# Designing an antibody against a TfoX N-terminal domain protein

The surface this antibody Fv covers on its target, a bacterial TfoX N-terminal domain-containing protein, is a patch of hydrophobic helix residues bordered by acidic and basic side chains.

Target sequence: MAPKHDGFRDFVLDQLNGLPGLTHRAMFGGYGLYCGRVFFGIIHKGRLYFKTNAATAPRYREREMKRFRPNAKQTLNTYYEVPVDVLEDAGELTIWAQQASNL

Starting antibody: VH: QVQLQESGPGLVAPSQSLSITCTVSGFSLTSYIVNWVRQPPGKGLEWLGMILRKGHAFYNSALKSRLSISKDNSKSQVFLKMNSLHTDDTARYYCARSKKDYIDYWGQGTTLTVSS VL: DIVLTQSPASLSASVGETVTITCRASGNIDDDLAWYQQKQGKSPQLLVYSASKLADGVPSRFSGSGSGTQYSLKINSLQPEDFGSYYCQHESYSSATFGGGTKLEIK

Modelled complex:
């Protein structure tokens, strides 16, 4: 059965084609991204978010990236939007994804 | 100075195809996203699609079967093709540059009339 | 996909009045909303980005506000040159959408 159309999801998966063990799962009107069993990323309403910690979050904040807000009441404090320049560079995106999956 | 200028055929018969060229100056197509937007006479703005800095394109889902966006970075040109034209495709067609998550510069637009 | 519902569709007001145009998003867009002015026969021009930040050269009588799913554009002390149409817009990396527009007519 052909997958439901989502051009942005397909674009992200293609960019991360070199990430071993990548899977995705529908959640909350978007997709969760996994490396093996590790949940490290979120695709939601045409944007990509990666998990961060105290060491990695600053490079997102210096780019003025916002934290993931699944609705008006909630913020996932450790998930930041991936900058578009990183998103479009498959090599760099894979590096950021690997770091997010190894936190 | 940032400029975008659309150039197209003006008048096209139904069932034919449209090609519009957006020529840009004052910035590099490798650094900015370019959108295509149209406006039928007396109506609102309708987003058609965008082309990312490295050449991947996204399209309005209602129109995507008829649309193709491409570019030539070395010529500073973005191209819109639309197949199987209807009279409802009569509109002013704009190209527009995105800065992050909003459009900051628009072309002047070019009018397409689809008529027998 | 995000849908933007803009109201009113049309509005008449006198010079000197204050008007407010609203834009409701079908889901949280977290201030990723822009406002454009389009004067008759001209291309749209950016007024506001990031919900509340004025673009360069835009008069301070314009202001944007809102959060989550509810946003507004306010024009204080309406001037004759403010006549035209106004559009809200949301853009992601893979799509954009415009509100239906508000035609502002000066009495």
């Amino acid at each position: 059965m052909a997958p439901k159309h989502d051009g942005f999801r397909d674009f992200v998966l293609d960019q991360l084609n070199g990430l071993p063990g990548l899977t995705h799962r529908a959640m909350f009107g978007g997709y969760g991204l996994y490396c093996g069993r590790v949940f490290f990323g979120i695709i939601h309403k045409g944007r990509l978010y990666f998990k961060t910690n105290a060491a990695t979050a600053p490079r997102y904040r210096e780019r003025e990236m916002k934290r993931f807000r699944p609705n008006a009441k909630q913020t996932l404090n450790t998930y930041y939007e991936v900058p578009v320049d990183v998103l479009e560079d498959a090599g760099e995106l894979t590096i950021w994804a690997q770091q997010a999956s190894n936190l | 100075q940032v400029q975008l200028q659309e150039s197209g055929p003006g008048l096209v018969a139904p069932s034919q195809s449209l090609s519009i060229t957006c020529t840009v100056s004052g910035f590099s197509l490798t650094s900015y996203i370019v959108n295509w937007v149209r406006q039928p006479p007396g109506k609102g703005l309708e987003w058609l699609g965008m082309i990312l800095r490295k050449g991947h394109a996204f399209y309005n889902s209602a129109l995507k079967s008829r649309l193709s966006i491409s570019k030539d970075n070395s010529k500073s040109q973005v191209f819109l093709k639309m197949n199987s034209l209807h009279t409802d495709d009569t509109a002013r067609y704009y190209c527009a540059r995105s800065k992050k998550d909003y459009i900051d510069y628009w072309g002047q637009g070019t009018t397409l009339t689809v008529s027998s | 996909d995000i849908v933007l519902t803009q109201s009113p569709a049309s509005l008449s007001a006198s010079v000197g009045e204050t008007v407010t145009i609203t834009c409701r998003a079908s889901g949280n867009i977290d201030d990723d909303l822009a406002w454009y002015q389009q004067k008759q026969g001209k291309s749209p021009q950016l007024l506001v980005y990031s919900a509340s930040k004025l673009a360069d050269g835009v008069p301070s009588r314009f202001s944007g506000s809102g959060s989550g799913t509810q946003y507004s554009l306010k024009i204080n002390s309406l001037q004759p040159e403010d006549f035209g149409s106004y559009y809200c817009q949301h853009e992601s990396y893979s799509s954009a959408t415009f509100g239906g527009g508000t035609k502002l007519e000066i009495k």

All structures and binding effects here are computed, and only experiments could confirm them. Numbering is sequential along each chain. Antibody residues are marked heavy or light, and all others belong to the target. Each variant is built on and compared with the template, the best design so far, which stays the same unless a variant beats it.

1. Light E91→N/Y93→F/S94→F is predicted to be deleterious. Light F93 adds packing against F11 and E88 but gives up the tyrosine's hydrogen bonds to E81 and the V82 and V84 backbones. Light F94 reaches G46 as well as F8, while light position 91 loses its backbone hydrogen bond to R47, and heavy K54 its own to E88. The added packing apparently fails to cover these losses.

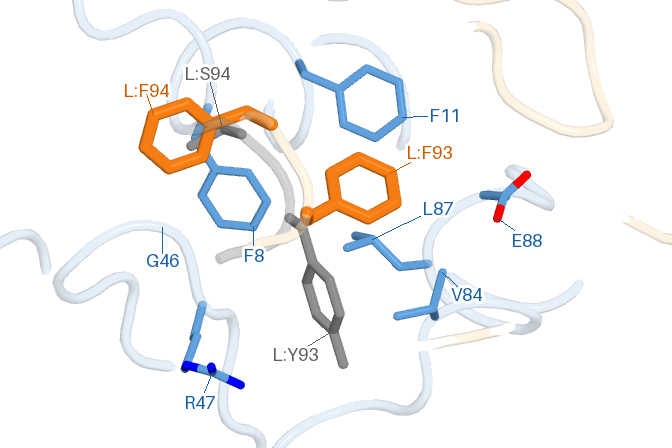
Light Y93→F/S94→F, with old side chains in gray, new ones in orange, and target residues including F8, F11 and G46 in blue. Dashes in these pictures mark polar contacts in a single prediction; a bond that most other predictions lack is treated as absent in the text.

2. With light N28→Q/D32→E, the modelled interaction gets weaker. Light Q28 rests against R69. The longer acid at light 32 keeps the salt bridge to R47, but loses the one to K66 and lies near E81, where like charges may repel. Heavy D101 also loses its bridge to R47.

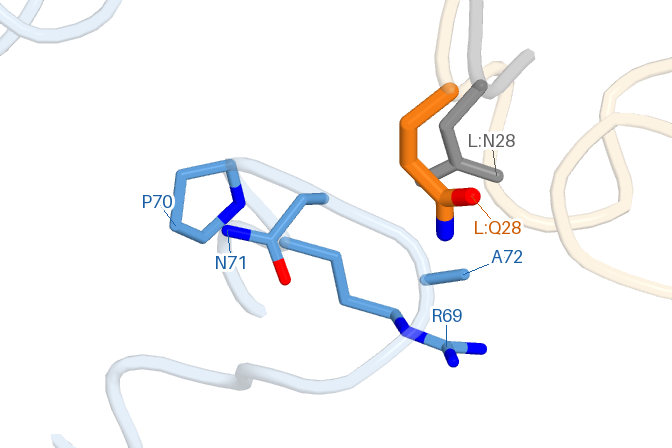
Light N28→Q beside target R69, P70, N71 and A72.

3. Heavy D101→T with light S94→T is predicted to be deleterious. Light T94 contacts F8 as the serine did, but neutral heavy T101 cannot keep the salt bridge to R47. The bridge from light D32 to K66 also disappears, so lost charge pairing is a plausible cause.

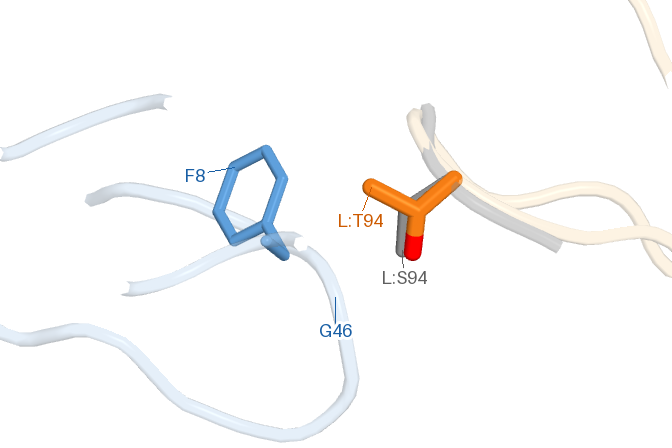
Light S94→T near target F8 and G46.

4. Heavy L52→Y/R53→K with light Y93→F weakens the modelled interaction. Heavy R53 had a salt bridge to E88, contact with D85 and a hydrogen bond to the V84 backbone. Lysine, lacking arginine's broad hydrogen-bonding tip, only grazes E88. Heavy position 52 trades F11 for V84, light F93 again spreads across the hydrophobic patch, and light-chain salt bridges to R69 and K66 break.

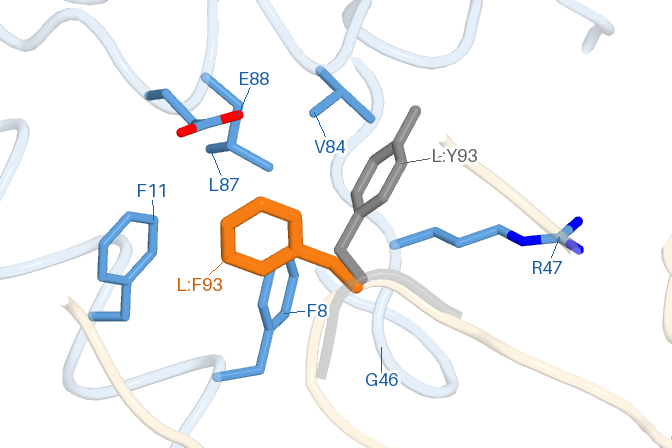
Light Y93→F among target F8, F11, G46, V84 and L87.

5. Heavy L52→R with light Y93→F is predicted to be beneficial and becomes the template. Where leucine touched F11 and E88, heavy R52 pairs its positive charge with E88, while light F93 covers F8, F11, V84, L87 and E88. The antibody shifts, gaining a salt bridge from light D30 to R47 and losing the backbone hydrogen bonds from heavy R53 and heavy K54 to E88. Light F93 also appeared in two weaker variants, so its value may depend on the accompanying replacements.

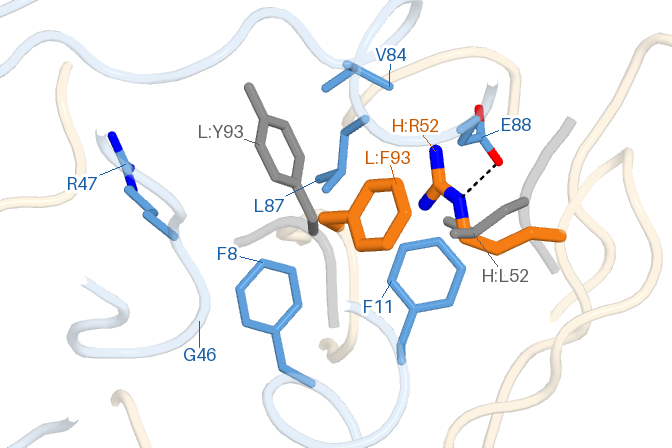
Heavy L52→R and light Y93→F with target F8, F11, V84, L87 and E88.

6. After heavy R52→T with light F93→L, the modelled interaction gets much weaker. Heavy T52 loses the salt bridge to E88, and light L93 retains only F8 and L87 from the ring's contacts. Both smaller side chains seem to fall short of their partners, though their separate costs are unknown.

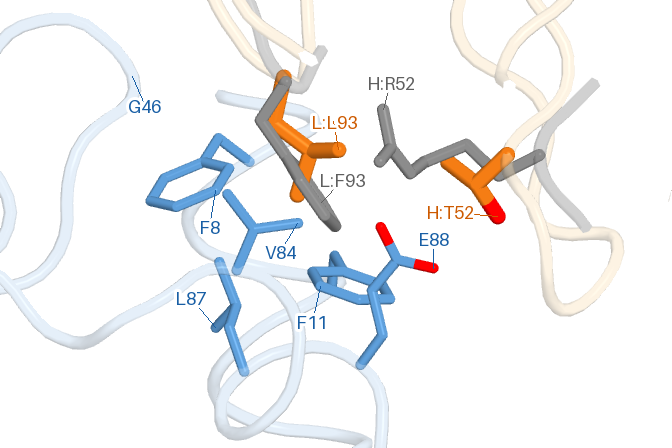
Heavy R52→T and light F93→L with target F8, F11, L87 and E88.

7. Light I29→L/F93→W is predicted to be strongly deleterious. Light I29 had only brushed R47, whereas light F93 sat in the hydrophobic patch. Tryptophan may be too bulky there, but the antibody cannot be placed reliably, leaving no new contacts to test that idea.

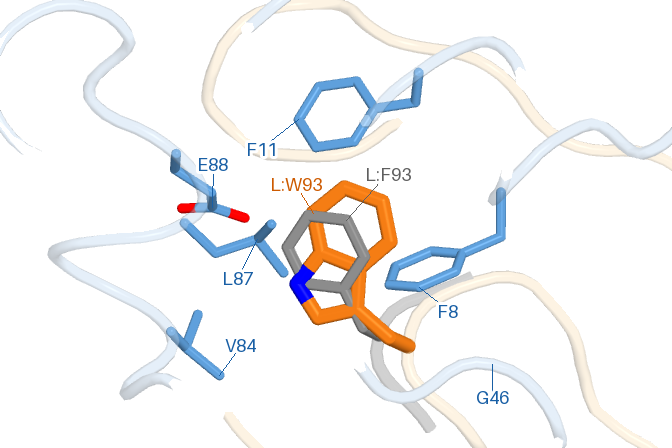
Light F93→W with target F8, F11, V84 and L87.

8. Heavy A57→K with light S92→V/S94→A strengthens the modelled interaction, and all three replacements carry forward. Light A94 keeps the contact with F8, light V92 comes within grazing distance of K45, G46 and R47, and heavy position 57 has no lasting contact before or after. The pose changes, bringing heavy R53 against E88, heavy K100 against V84 and light I2 against K45. The gain may come from this resettling, or from less polar side chains beside the hydrophobic patch.

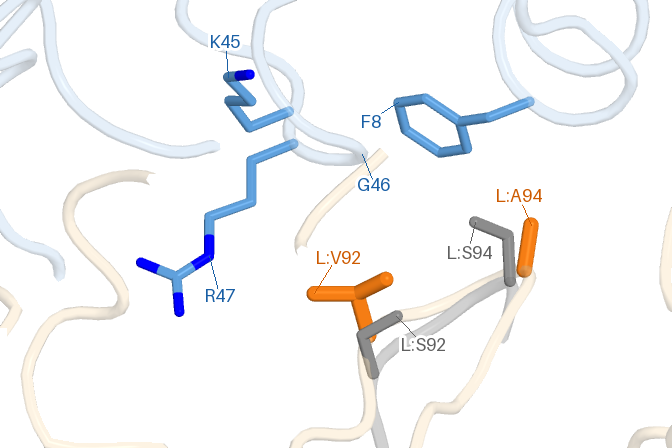
Light S92→V/S94→A beside target F8, K45, G46 and R47.

9. Heavy I33→V/S98→T with light N28→W is predicted to be beneficial, giving a new template. Where asparagine hardly reached R69, light W28 lies against both R69 and A72, and a broad aromatic ring is generally a good partner for arginine. Neither heavy replacement contacts the target steadily, although either could act indirectly. The gain comes despite heavy K100 leaving V84 and light D30 losing its bridge to R47.

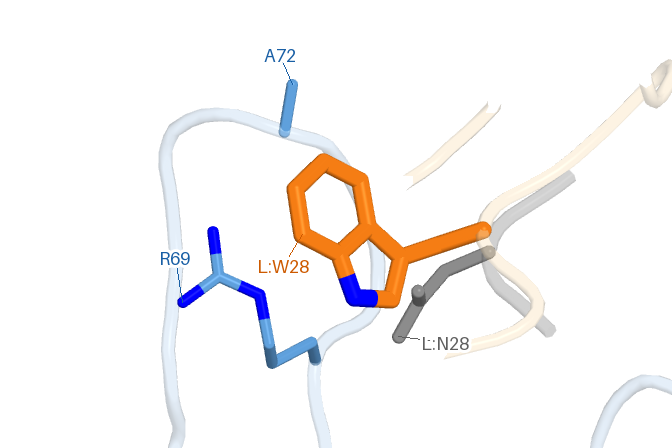
Light N28→W beside target R69 and A72.

10. The modelled interaction gets weaker with heavy H56→Y/F58→V and light D32→W. Heavy Y56 preserves the contact with F11, but the shorter heavy V58 loses it. Light W32 lies against R47 without the aspartate's salt bridge. Heavy D101 picks up a bridge to R47, which apparently does not compensate.

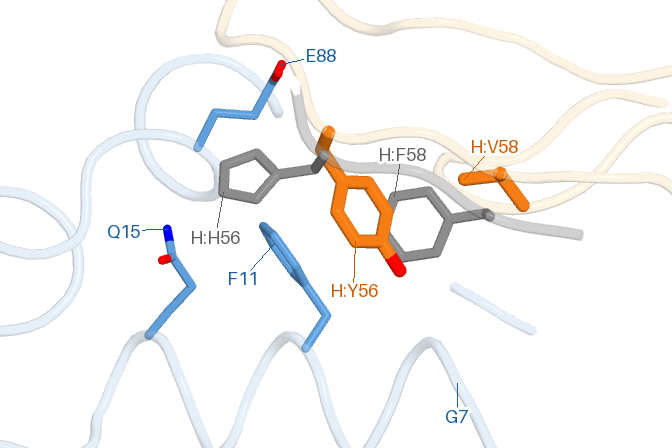
Heavy H56→Y/F58→V with target G7, F11, Q15 and E88.

11. Heavy H56→N with light W28→D is predicted to be deleterious. Heavy N56 still touches F11, and light D28 exchanges the ring's packing on R69 and A72 for a salt bridge to R69. Broad contact may be worth more than a charge pair on this loop, though the heavy replacement could also contribute.

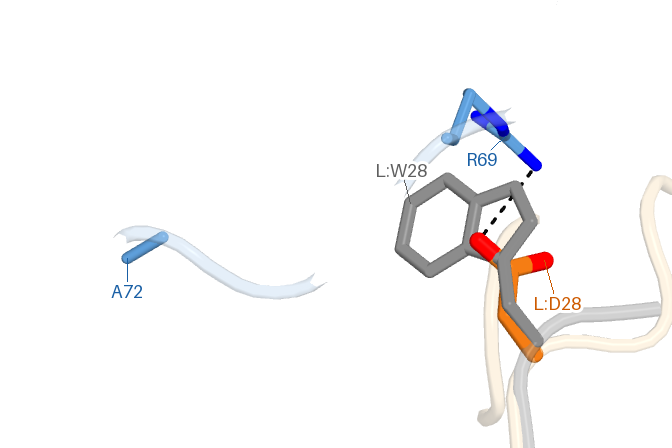
Light W28→D beside target R69 and A72.

12. Light I29→F/D30→G/F93→Y makes the modelled interaction weaker. Light Y93 keeps the ring's contacts and adds a hydrogen bond to E88. However, light position 29 loses its backbone hydrogen bond to R47, and light G30 gives up the salt bridge, packing and backbone hydrogen bond with K66. Loosening this basic edge probably outweighs any gain.

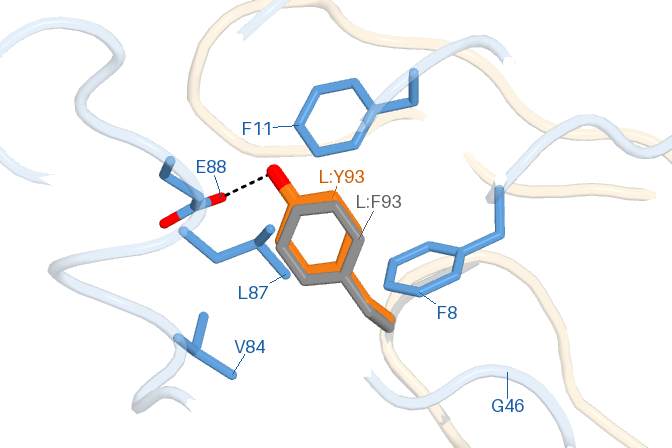
Light F93→Y among target F8, F11, V84, L87 and E88.

13. For heavy R52→S/F58→D with light V92→A, the predicted effect is strongly deleterious. These replacements remove the side chains that paired with E88, covered F11 and touched G46. No dependable binding arrangement emerges, so the explanation is uncertain, but an acid is a poor chemical match for F11.

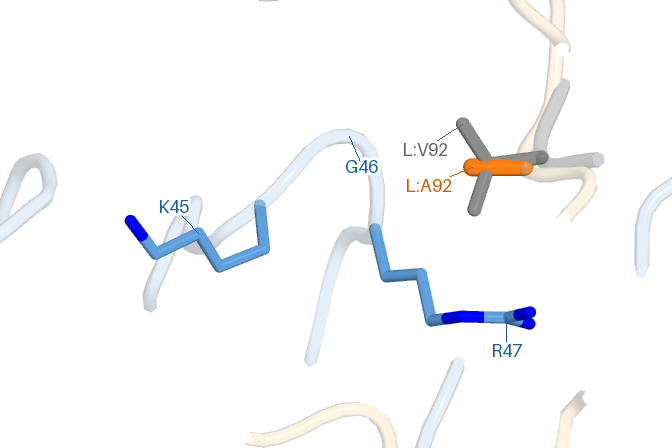
Light V92→A with target K45, G46 and R47.

14. Heavy F58→Y with light F93→Y leaves the modelled interaction much weaker. Each ring gains only a hydroxyl. Light Y93 again hydrogen-bonds to E88, while heavy Y58 contacts G7 instead of F11, and light-chain packing on K45 and K66 is lost. Polar tips may sit awkwardly on this patch, though the contacts do not fully explain so large a drop.

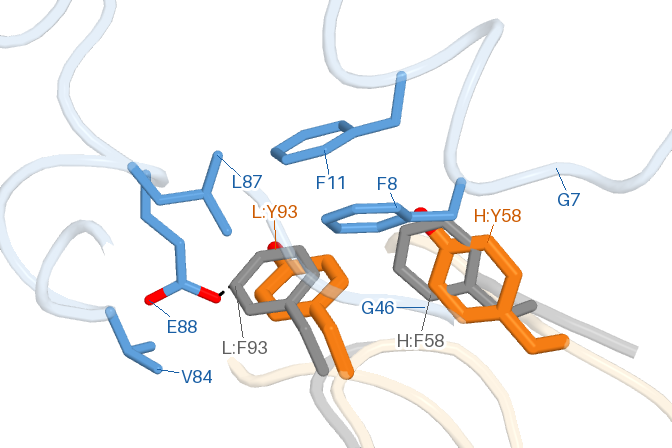
Heavy F58→Y and light F93→Y with target G7, F8, F11 and E88.

15. Heavy R53→F with light A94→G is predicted to be strongly deleterious. Heavy F53 still touches E88 but cannot pair with its charge. Light G94 lacks alanine's methyl group, loses contact with F8 and may make the loop more flexible. Either replacement, or both, could be responsible.

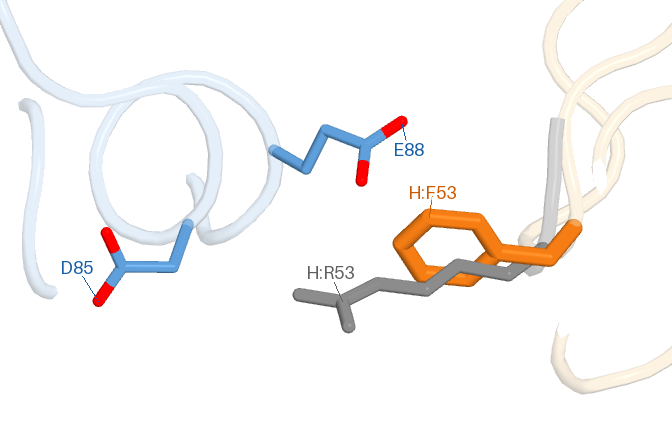
Heavy R53→F beside target D85 and E88.

The best design overall is variant 9, which carries heavy I33→V/L52→R/A57→K/S98→T and light N28→W/S92→V/Y93→F/S94→A. Its modelled interaction is much stronger than the starting antibody's, and its interface is predicted with confidence.

Final antibody: VH: QVQLQESGPGLVAPSQSLSITCTVSGFSLTSYVVNWVRQPPGKGLEWLGMIRRKGHKFYNSALKSRLSISKDNSKSQVFLKMNSLHTDDTARYYCARTKKDYIDYWGQGTTLTVSS VL: DIVLTQSPASLSASVGETVTITCRASGWIDDDLAWYQQKQGKSPQLLVYSASKLADGVPSRFSGSGSGTQYSLKINSLQPEDFGSYYCQHEVFASATFGGGTKLEIK

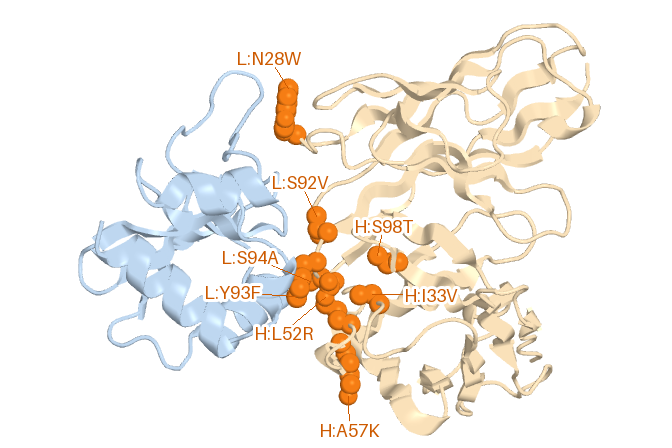
The final complex, with the target in pale blue, the antibody in pale orange and the changed side chains as orange spheres.

The predictions favor a binder that covers the hydrophobic center and complements the charges around it. At the center, that means phenylalanine at light 93 against F8, F11, V84 and L87, and another at heavy 58 against F11, supported by heavy H56 and compact nonpolar residues at light 92 and light 94. On the acidic side, arginines at heavy 52 and heavy 53 pair with E88. On the basic side, aspartates at light 30 and light 32 pair with K66 and R47, while tryptophan at light 28 covers R69 and A72.

The predictions disfavor removing those charge pairs, lengthening the acid near E81, resizing the central rings or adding hydroxyls to both, and trimming contact residues to glycine. Every variant combines replacements, so each preference at a single position remains an inference.